# Minibinder design against phosphoribosyl-AMP cyclohydrolase

The target was phosphoribosyl-AMP cyclohydrolase from a Calditrichota bacterium.

Target sequence: MSFLRKKKHGSNGHGARQGSGEFVLDDEHQVVLNSRGLVPVVLQDIISDEVLHLGYMDRWALNSTLEEKTVYYYRRSSGRLEKFGEKKGLEYEVKSIKLDRSRRSILMKVLSRDESTVIESSFIHEIEVLTER

Starting minibinder: NSLSEEIEKEYKGMTLEQRVNYLISKLPEYPTKQEKKIALRSLESLTFYFNEDGKVSKEEADALFDKLDAAFAEVEQ

Predicted starting complex, target first:
């Protein structure tokens, strides 16, 4: 099979030990992880187009997210992977994935798996943008 | 409330190796294969960052990865 010990959790084992590298998304696409092994991920509600969150995934959060098609992120403060929305009883299904031009960030369009109409964006502090006269 | 949260409370004072061994011993208590896999992946991520931060050596991290890979393979069976 494979002599790399992380191959069974996904084909993305090489980048984990170096803090940077590539994570393979499919046969034609990969994303570049930063020096801490992270990629920024924008979550957008597919129904309302509301941007819900900007977070970071490591390779293990990416593996779990892609395998289950449910958004997970890693929280170092708690030392575990957590479902996005879990503390509010929400769970989000991944419906589409796009990379930015440089392949260093991800846009995930997501759909709540429960039938709640609650949209919980983490972007809650509004700053007035003044336009000139 | 979750089994993972209960197990995390027990981690205080444990080395990384002790946390890995403790979780593996608790895997049978997880109700689903998916929850077992999430718990194992959480420790793989933690092991990686402990090594990146110099809290454990590369040799120590590699040994822990081997344990976690073996546990993951058993869960997949």
């Amino acid at each position: 099979m494979s002599f790399l010990r992380k191959k069974k959790h996904g084909s993305n084992g090489h980048g984990a030990r170096q803090g940077s590298g590539e994570f393979v998304l499919d046969d034609e696409h990969q994303v570049v992880l930063n020096s801490r092994g992270l990629v920024p991920v924008v979550l957008q509600d597919i129904i309302s187009d509301e941007v819900l969150h900007l977070g970071y995934m490591d390779r293990w959060a990416l593996n779990s997210t892609l395998e289950e098609k449910t958004v997970y992120y890693y929280r170092r403060s708690s030392g575990r992977l957590e479902k996005f929305g879990e503390k509010k009883g929400l769970e989000y299904e991944v419906k589409s994935i796009k990379l930015d031009r440089s392949r260093r960030s991800i846009l995930m369009k997501v759909l709540s798996r429960d039938e709640s109409t609650v949209i919980e964006s983490s972007f809650i502090h509004e700053i007035e943008v003044l336009t000139e006269r | 409330n979750s089994l993972s949260e209960e197990i995390e409370k027990e981690y205080k004072g444990m080395t990384l190796e002790q946390r890995v061994n403790y979780l593996i011993s608790k895997l049978p208590e997880y109700p689903t294969k998916q929850e077992k896999k999430i718990a194992l992946r959480s420790l793989e991520s933690l092991t990686f960052y402990f090594n990146e931060d110099g809290k454990v050596s590369k040799e120590e991290a590699d040994a822990l990865f081997d344990k976690l890979d073996a546990a993951f393979a058993e869960v997949e069976q």

All structures and outcomes here were computed predictions, with no experimental check.

## Step 1: Position 52

With E to Q at position 52, in the binder's third helix, predicted binding improved. The glutamate had only grazed target R36. The glutamine packed against R36 and hydrogen-bonded to it and to the backbone of target S35. An amide can donate hydrogen bonds as well as accept them, which probably suited this loop. This design became the template.

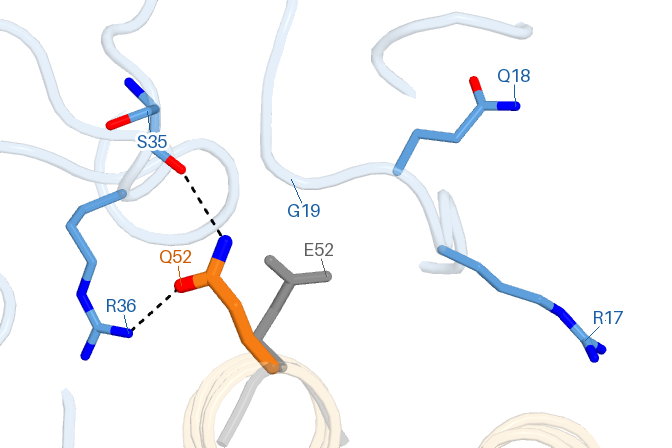
E to Q at position 52 near target S35 and R36, with the old side chain gray, the new one orange and target residues blue. Only one of the repeated predictions is pictured each time, with dashes for its possible hydrogen bonds; the text counts only contacts that most of the models share.

## Step 2: Position 45

Modelled binding with S to K at position 45, in the third helix, worsened sharply. The serine had hydrogen-bonded to target D58 and packed against target W60 and Y74. The variant could not be placed reliably, and the template was kept. Lysine might have paired with D58, but was probably too long to fit between the rings.

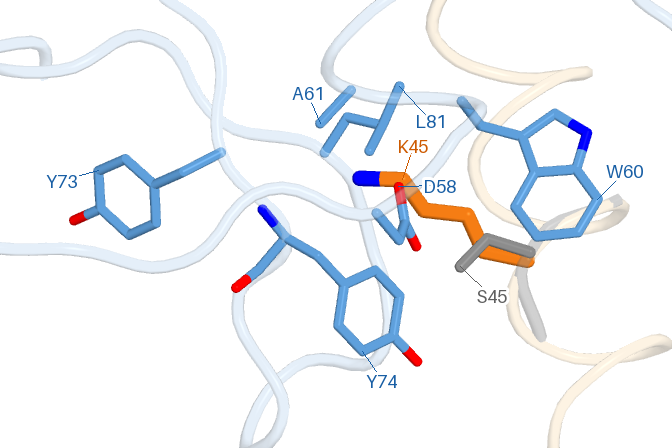
S to K at position 45, overlaid on the template's pose near target D58, W60 and Y74.

## Step 3: Position 49

Y to W at position 49, also in the third helix, was expected to lower affinity greatly. The tyrosine had lain against target R36, D58 and Y74 and hydrogen-bonded to the R36 backbone. Tryptophan, wider and with its donor placed differently, may have been unable to reproduce that fit. No dependable complex emerged, and the mutation was dropped.

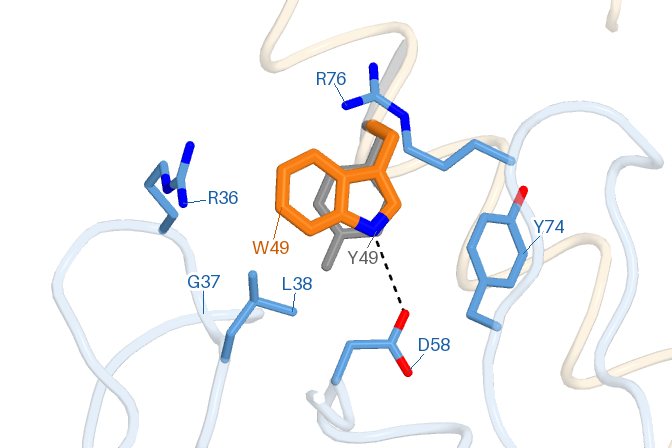
Y to W at position 49 near target R36, D58 and Y74.

## Step 4: Position 49

Carrying Y to S at position 49, the binder formed a far weaker predicted interaction than the template did. Its placement was uncertain, and it was set aside. Serine retained a hydroxyl, but presumably could neither reach the target's R36 backbone nor replace the ring's packing.

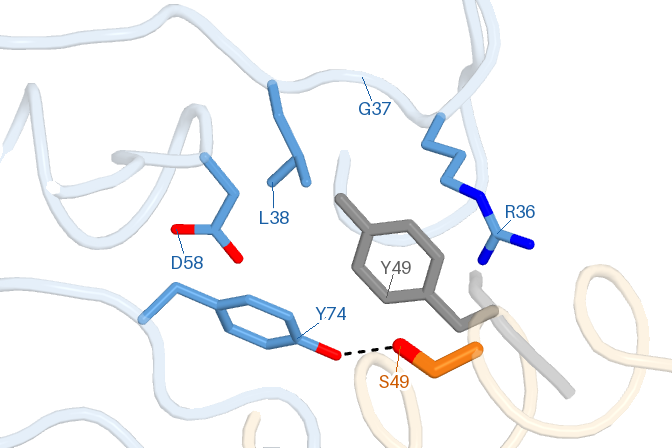
Y to S at position 49 near target R36, D58 and Y74.

## Step 5: Position 8

E to M at position 8, in the binder's first helix, was tried, and binding dropped steeply in the model. The glutamate had formed a salt bridge with R80 on a target strand, which uncharged methionine could not supply. That loss may explain why no convincing binding mode was found. The template retained E8.

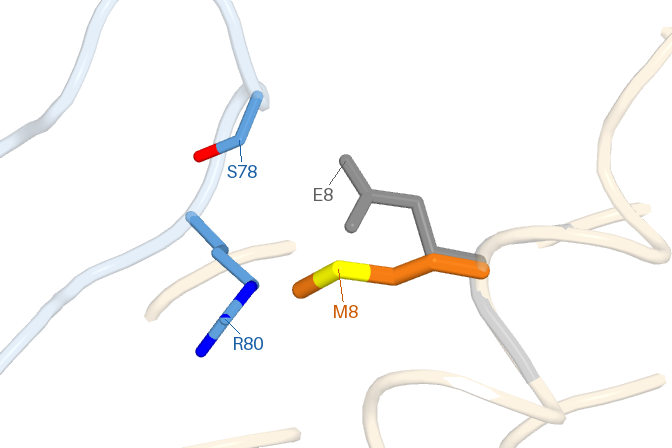
E to M at position 8, overlaid on the template's pose near target S78 and R80.

## Step 6: Position 45

With S to F at position 45, predicted binding was severely impaired. The variant had no reliable placement and was discarded. Phenylalanine removed the hydroxyl that had bonded to target D58 and added bulk beside target W60 and Y74. Together with the lysine result, this suggested a site suited to a small polar residue.

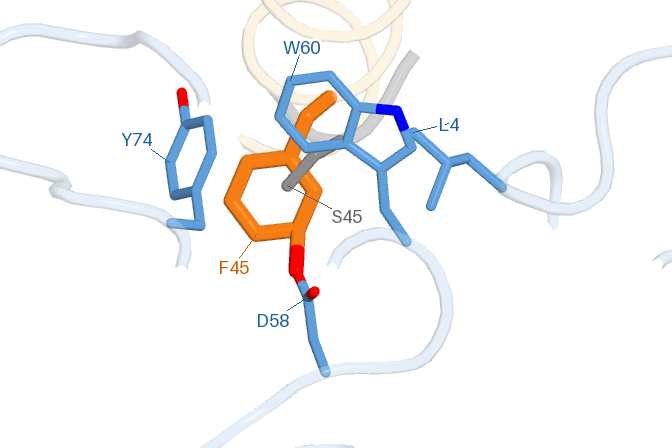
S to F at position 45 near target D58, W60 and Y74.

## Step 7: Position 69

Computed binding with D to E at position 69, in the binder's fourth helix, held about level. Both acids formed a salt bridge with target R17, whose flexible side chain apparently accommodated the extra length. The template stayed as it was.

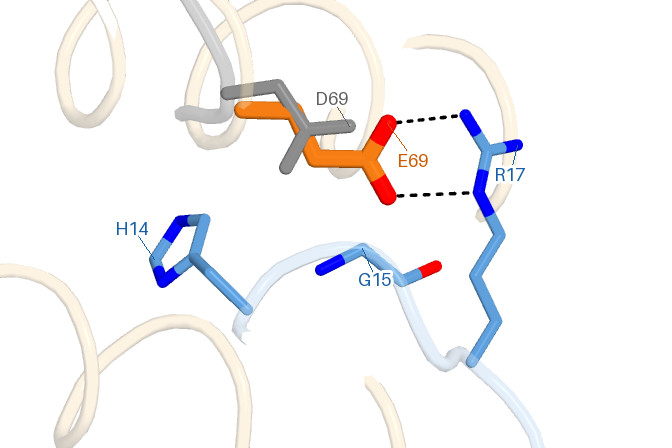
D to E at position 69 near target H14, G15 and R17.

## Step 8: Position 48

F to L at position 48, in the third helix, was expected to reduce affinity substantially. The phenylalanine had packed against target Q18, G19 and W60. Leucine, though hydrophobic, is shorter and branched, and may have fitted that surface poorly. The model gave no trustworthy complex, and F48 remained in the template.

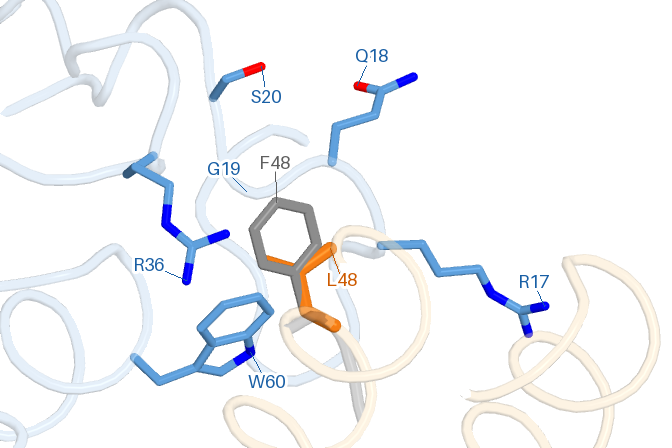
F to L at position 48, overlaid on the template's pose near target Q18, G19 and W60.

## Step 9: Position 8

Carrying E to Q at position 8, the binder had a much weaker modelled interaction than the template. It found no well-defined position on the target and was not kept. Glutamine nearly preserves glutamate's shape, so this result and the methionine one both pointed to a need for negative charge opposite target R80.

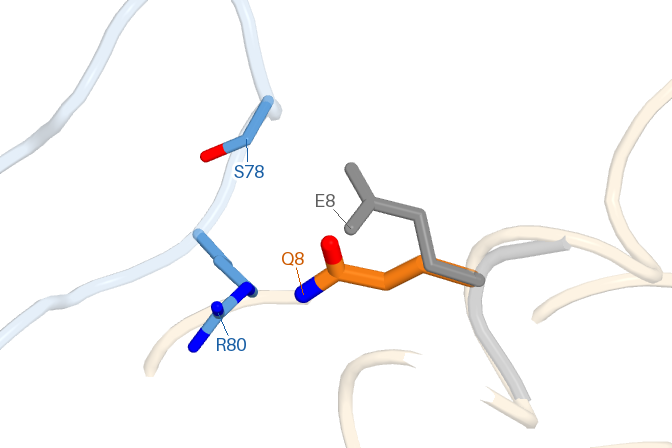
E to Q at position 8, overlaid on the template's pose near target S78 and R80.

## Step 10: Position 49

Y to F at position 49 was tried, and predicted binding fell heavily. Removing just the hydroxyl left the complex uncertain, so the tyrosine stayed. Across the substitutions here, the template appeared to need both the ring and its hydroxyl, the likely donor to the target's R36 backbone.

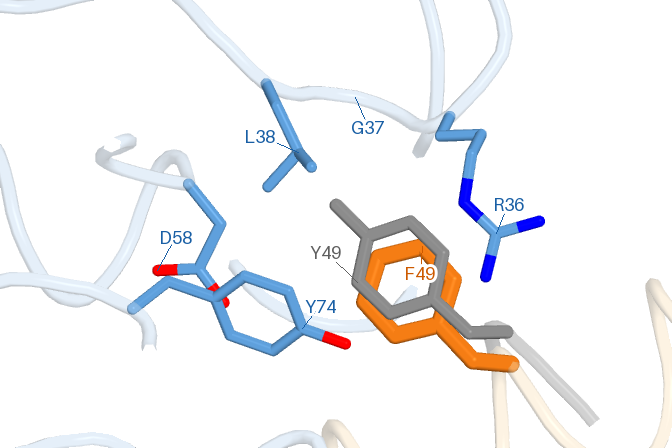
Y to F at position 49 near target R36, D58 and Y74.

## Step 11: Position 69

With D to L at position 69, predicted binding was essentially unchanged. The salt bridge with target R17 disappeared, and the leucine packed against target H14 instead. Either the new contact compensated or neither mattered much. The template kept its aspartate.

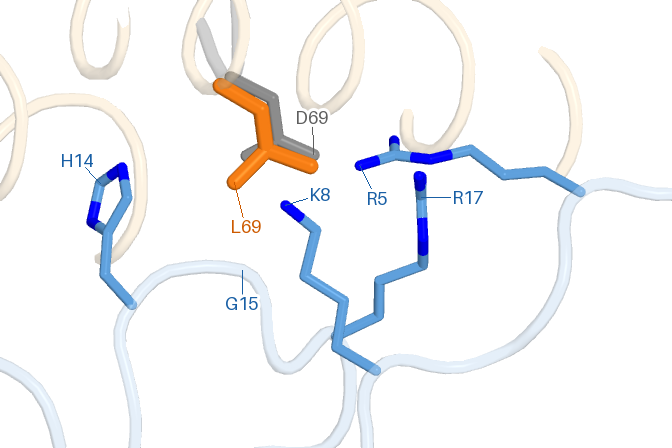
D to L at position 69 near target H14 and R17.

## Step 12: Position 44

Modelled binding with E to M at position 44, in the third helix, improved. The glutamate had hydrogen-bonded to target H14 and packed against target W60, whereas methionine packed against both. A flexible nonpolar chain probably suited these rings better than a carboxylate, which is costly to bury. Elsewhere, binder D69 gained contact with target G15, and binder S45 lost its packing against W60. This design became the template.

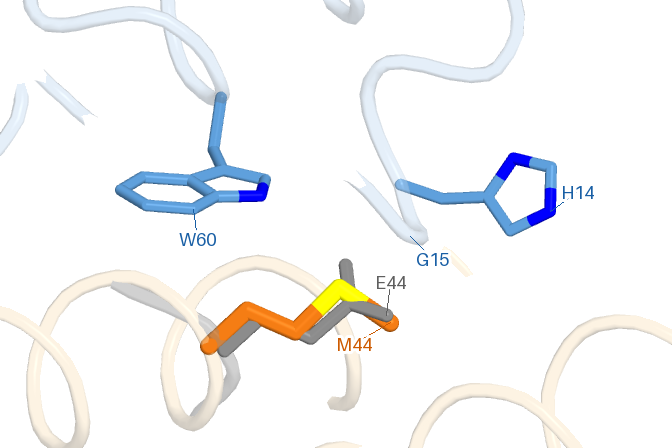
E to M at position 44 near target H14 and W60.

## Step 13: Position 34

Q to T at position 34, in the third helix, was expected to leave affinity about the same. Like the glutamine, threonine packed against and hydrogen-bonded to target E68, so a shorter polar side chain seemed sufficient. Binder S45 regained contact with target W60, while binder M44 and F72 lost contact with target H14. The template was unchanged.

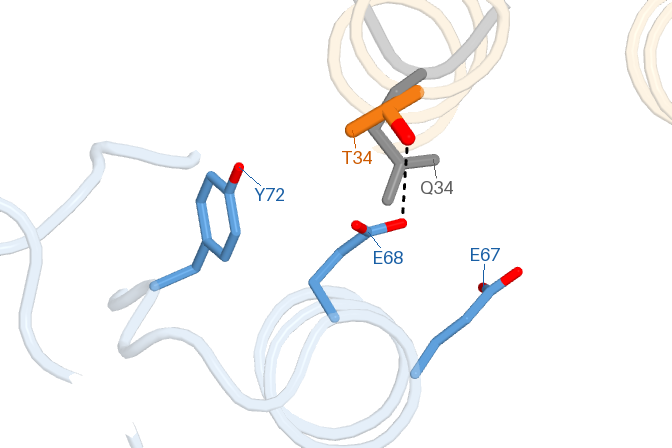
Q to T at position 34 near target E67 and E68.

## Step 14: Positions 34, 52 and 66

Carrying Q to Y at position 34, Q to D at position 52 and, in the fourth helix, D to Q at position 66, the binder formed a weaker predicted interaction than the template.

Y34 only brushed target E67 and E68, giving up the hydrogen bond to E68. D52 traded the glutamine's hydrogen bonds and packing at target S35 and R36 for a salt bridge with R36. Q66 lost the salt bridge with target R17 and made no lasting contact.

Binder Y49 also lost packing against R36, binder D53 its salt bridge with R36, and binder M44 its contact with target H14. New packing by binder F48 and F65 around target G15 and A16 apparently did not compensate. No single mutation could be blamed, and none was kept.

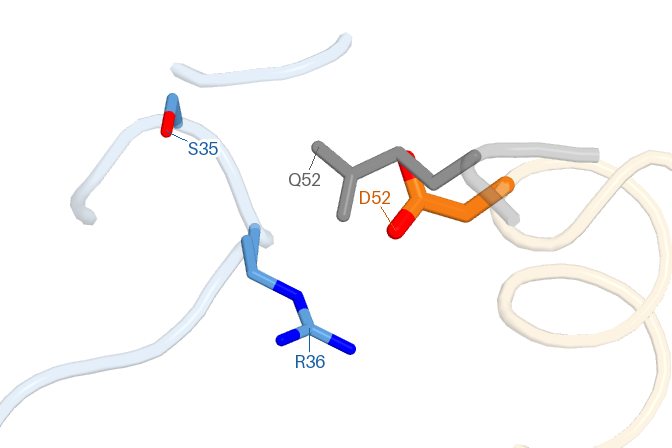
Q to D at position 52 near target S35 and R36.

## Step 15: Positions 42, 69 and 72

S to W at position 42, in the third helix, was tried with D to Q at position 69 and F to T at position 72, both in the fourth, and computed binding dropped sharply.

In the template, S42 had packed against target R80 and hydrogen-bonded to the backbone of target L81. Binder D69 had contacted target G15 and R17, and binder F72 had rested on target H14. The variant could not be placed reliably and was discarded. Since position 69 had tolerated other changes, crowding by tryptophan or loss of the F72 ring seemed likelier causes, though neither was isolated.

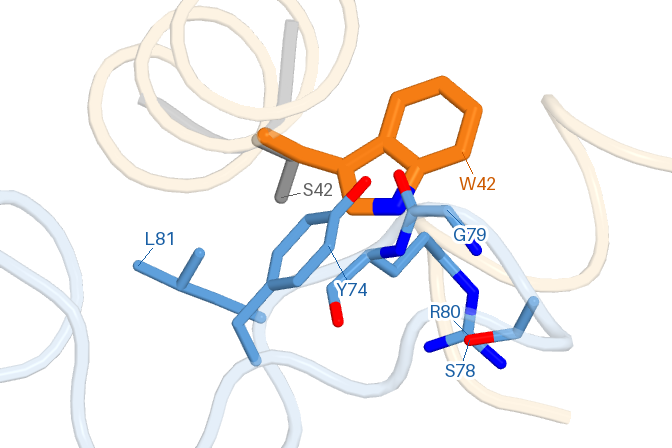
S to W at position 42, overlaid on the template's pose near target R80 and L81.

## Step 16: Positions 34, 41 and 48

With Q to T at position 34, R to W at position 41 and F to M at position 48, all in the third helix, predicted binding improved.

T34 packed against target E67 and E68, and the hydrogen bond at this position moved from E68 to E67. W41 gave up the arginine's hydrogen bond to target S64 and salt bridge with E67, instead lying across target W60, N63, S64 and E67. Its broad ring plausibly suited that helical face. M48 kept contact with W60 but lost target G19. Being unbranched, it may have adapted where leucine could not, although the surrounding sequence had also changed.

Binder I38 gained packing against S64 and E68, and binder S42 against target L81. Binder Y49 lost its contacts with target R36, and binder Q52 its bond to the target's S35 backbone, so those were evidently dispensable in this combination.

The threonine had made little difference alone, but the gain could not be assigned to any one mutation. All three were kept.

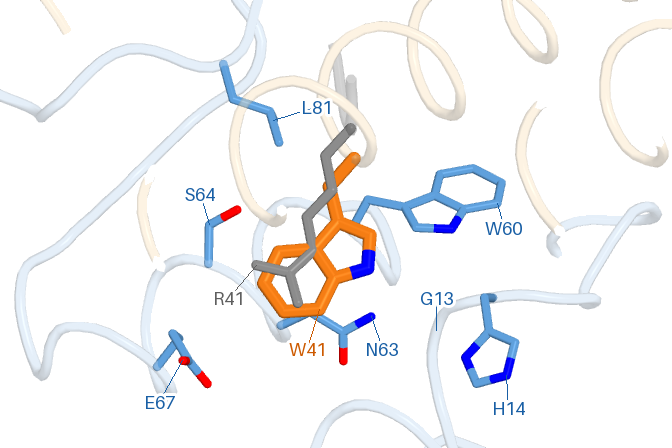
R to W at position 41 near target W60, N63, S64 and E67.

## The final design

Step 16 gave the best design, with a confidently modelled interface and far better predicted binding than the starting minibinder. It carried T34, W41, M44, M48 and Q52.

Final sequence: NSLSEEIEKEYKGMTLEQRVNYLISKLPEYPTKTEKKIALWSLMSLTMYFNQDGKVSKEEADALFDKLDAAFAEVEQ

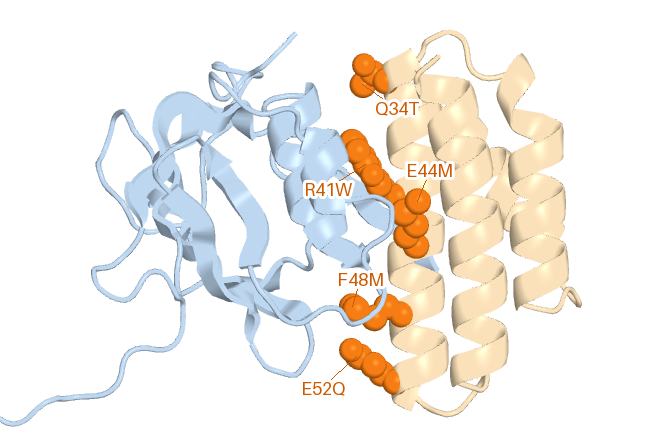
The final complex, with the target pale blue, the binder pale orange and the side chains that differ from the start shown as orange spheres.

## What the predictions favored

The binder's third helix carried most of the interface. Around target W60, the predictions favored nonpolar packing: methionine at position 44 and, as part of a combination, tryptophan at 41 and methionine at 48. They also favored a small serine at 45 facing target D58, tyrosine at 49 against target Y74, and glutamine at 52 beside target R36. Binder S42, bonded to the target's L81 backbone, was worth preserving, though it was never tested alone.

At the edges, the predictions favored an acid at binder position 8 opposite target R80. Acids at binder positions 62, 66 and 69 paired with target R17, but 69 also accepted leucine. Position 34 accepted either glutamine or threonine beside target E68.

The changes to avoid, on these predictions, were removing the charge at 8, adding bulk at 45, placing leucine at 48 and replacing the tyrosine at 49.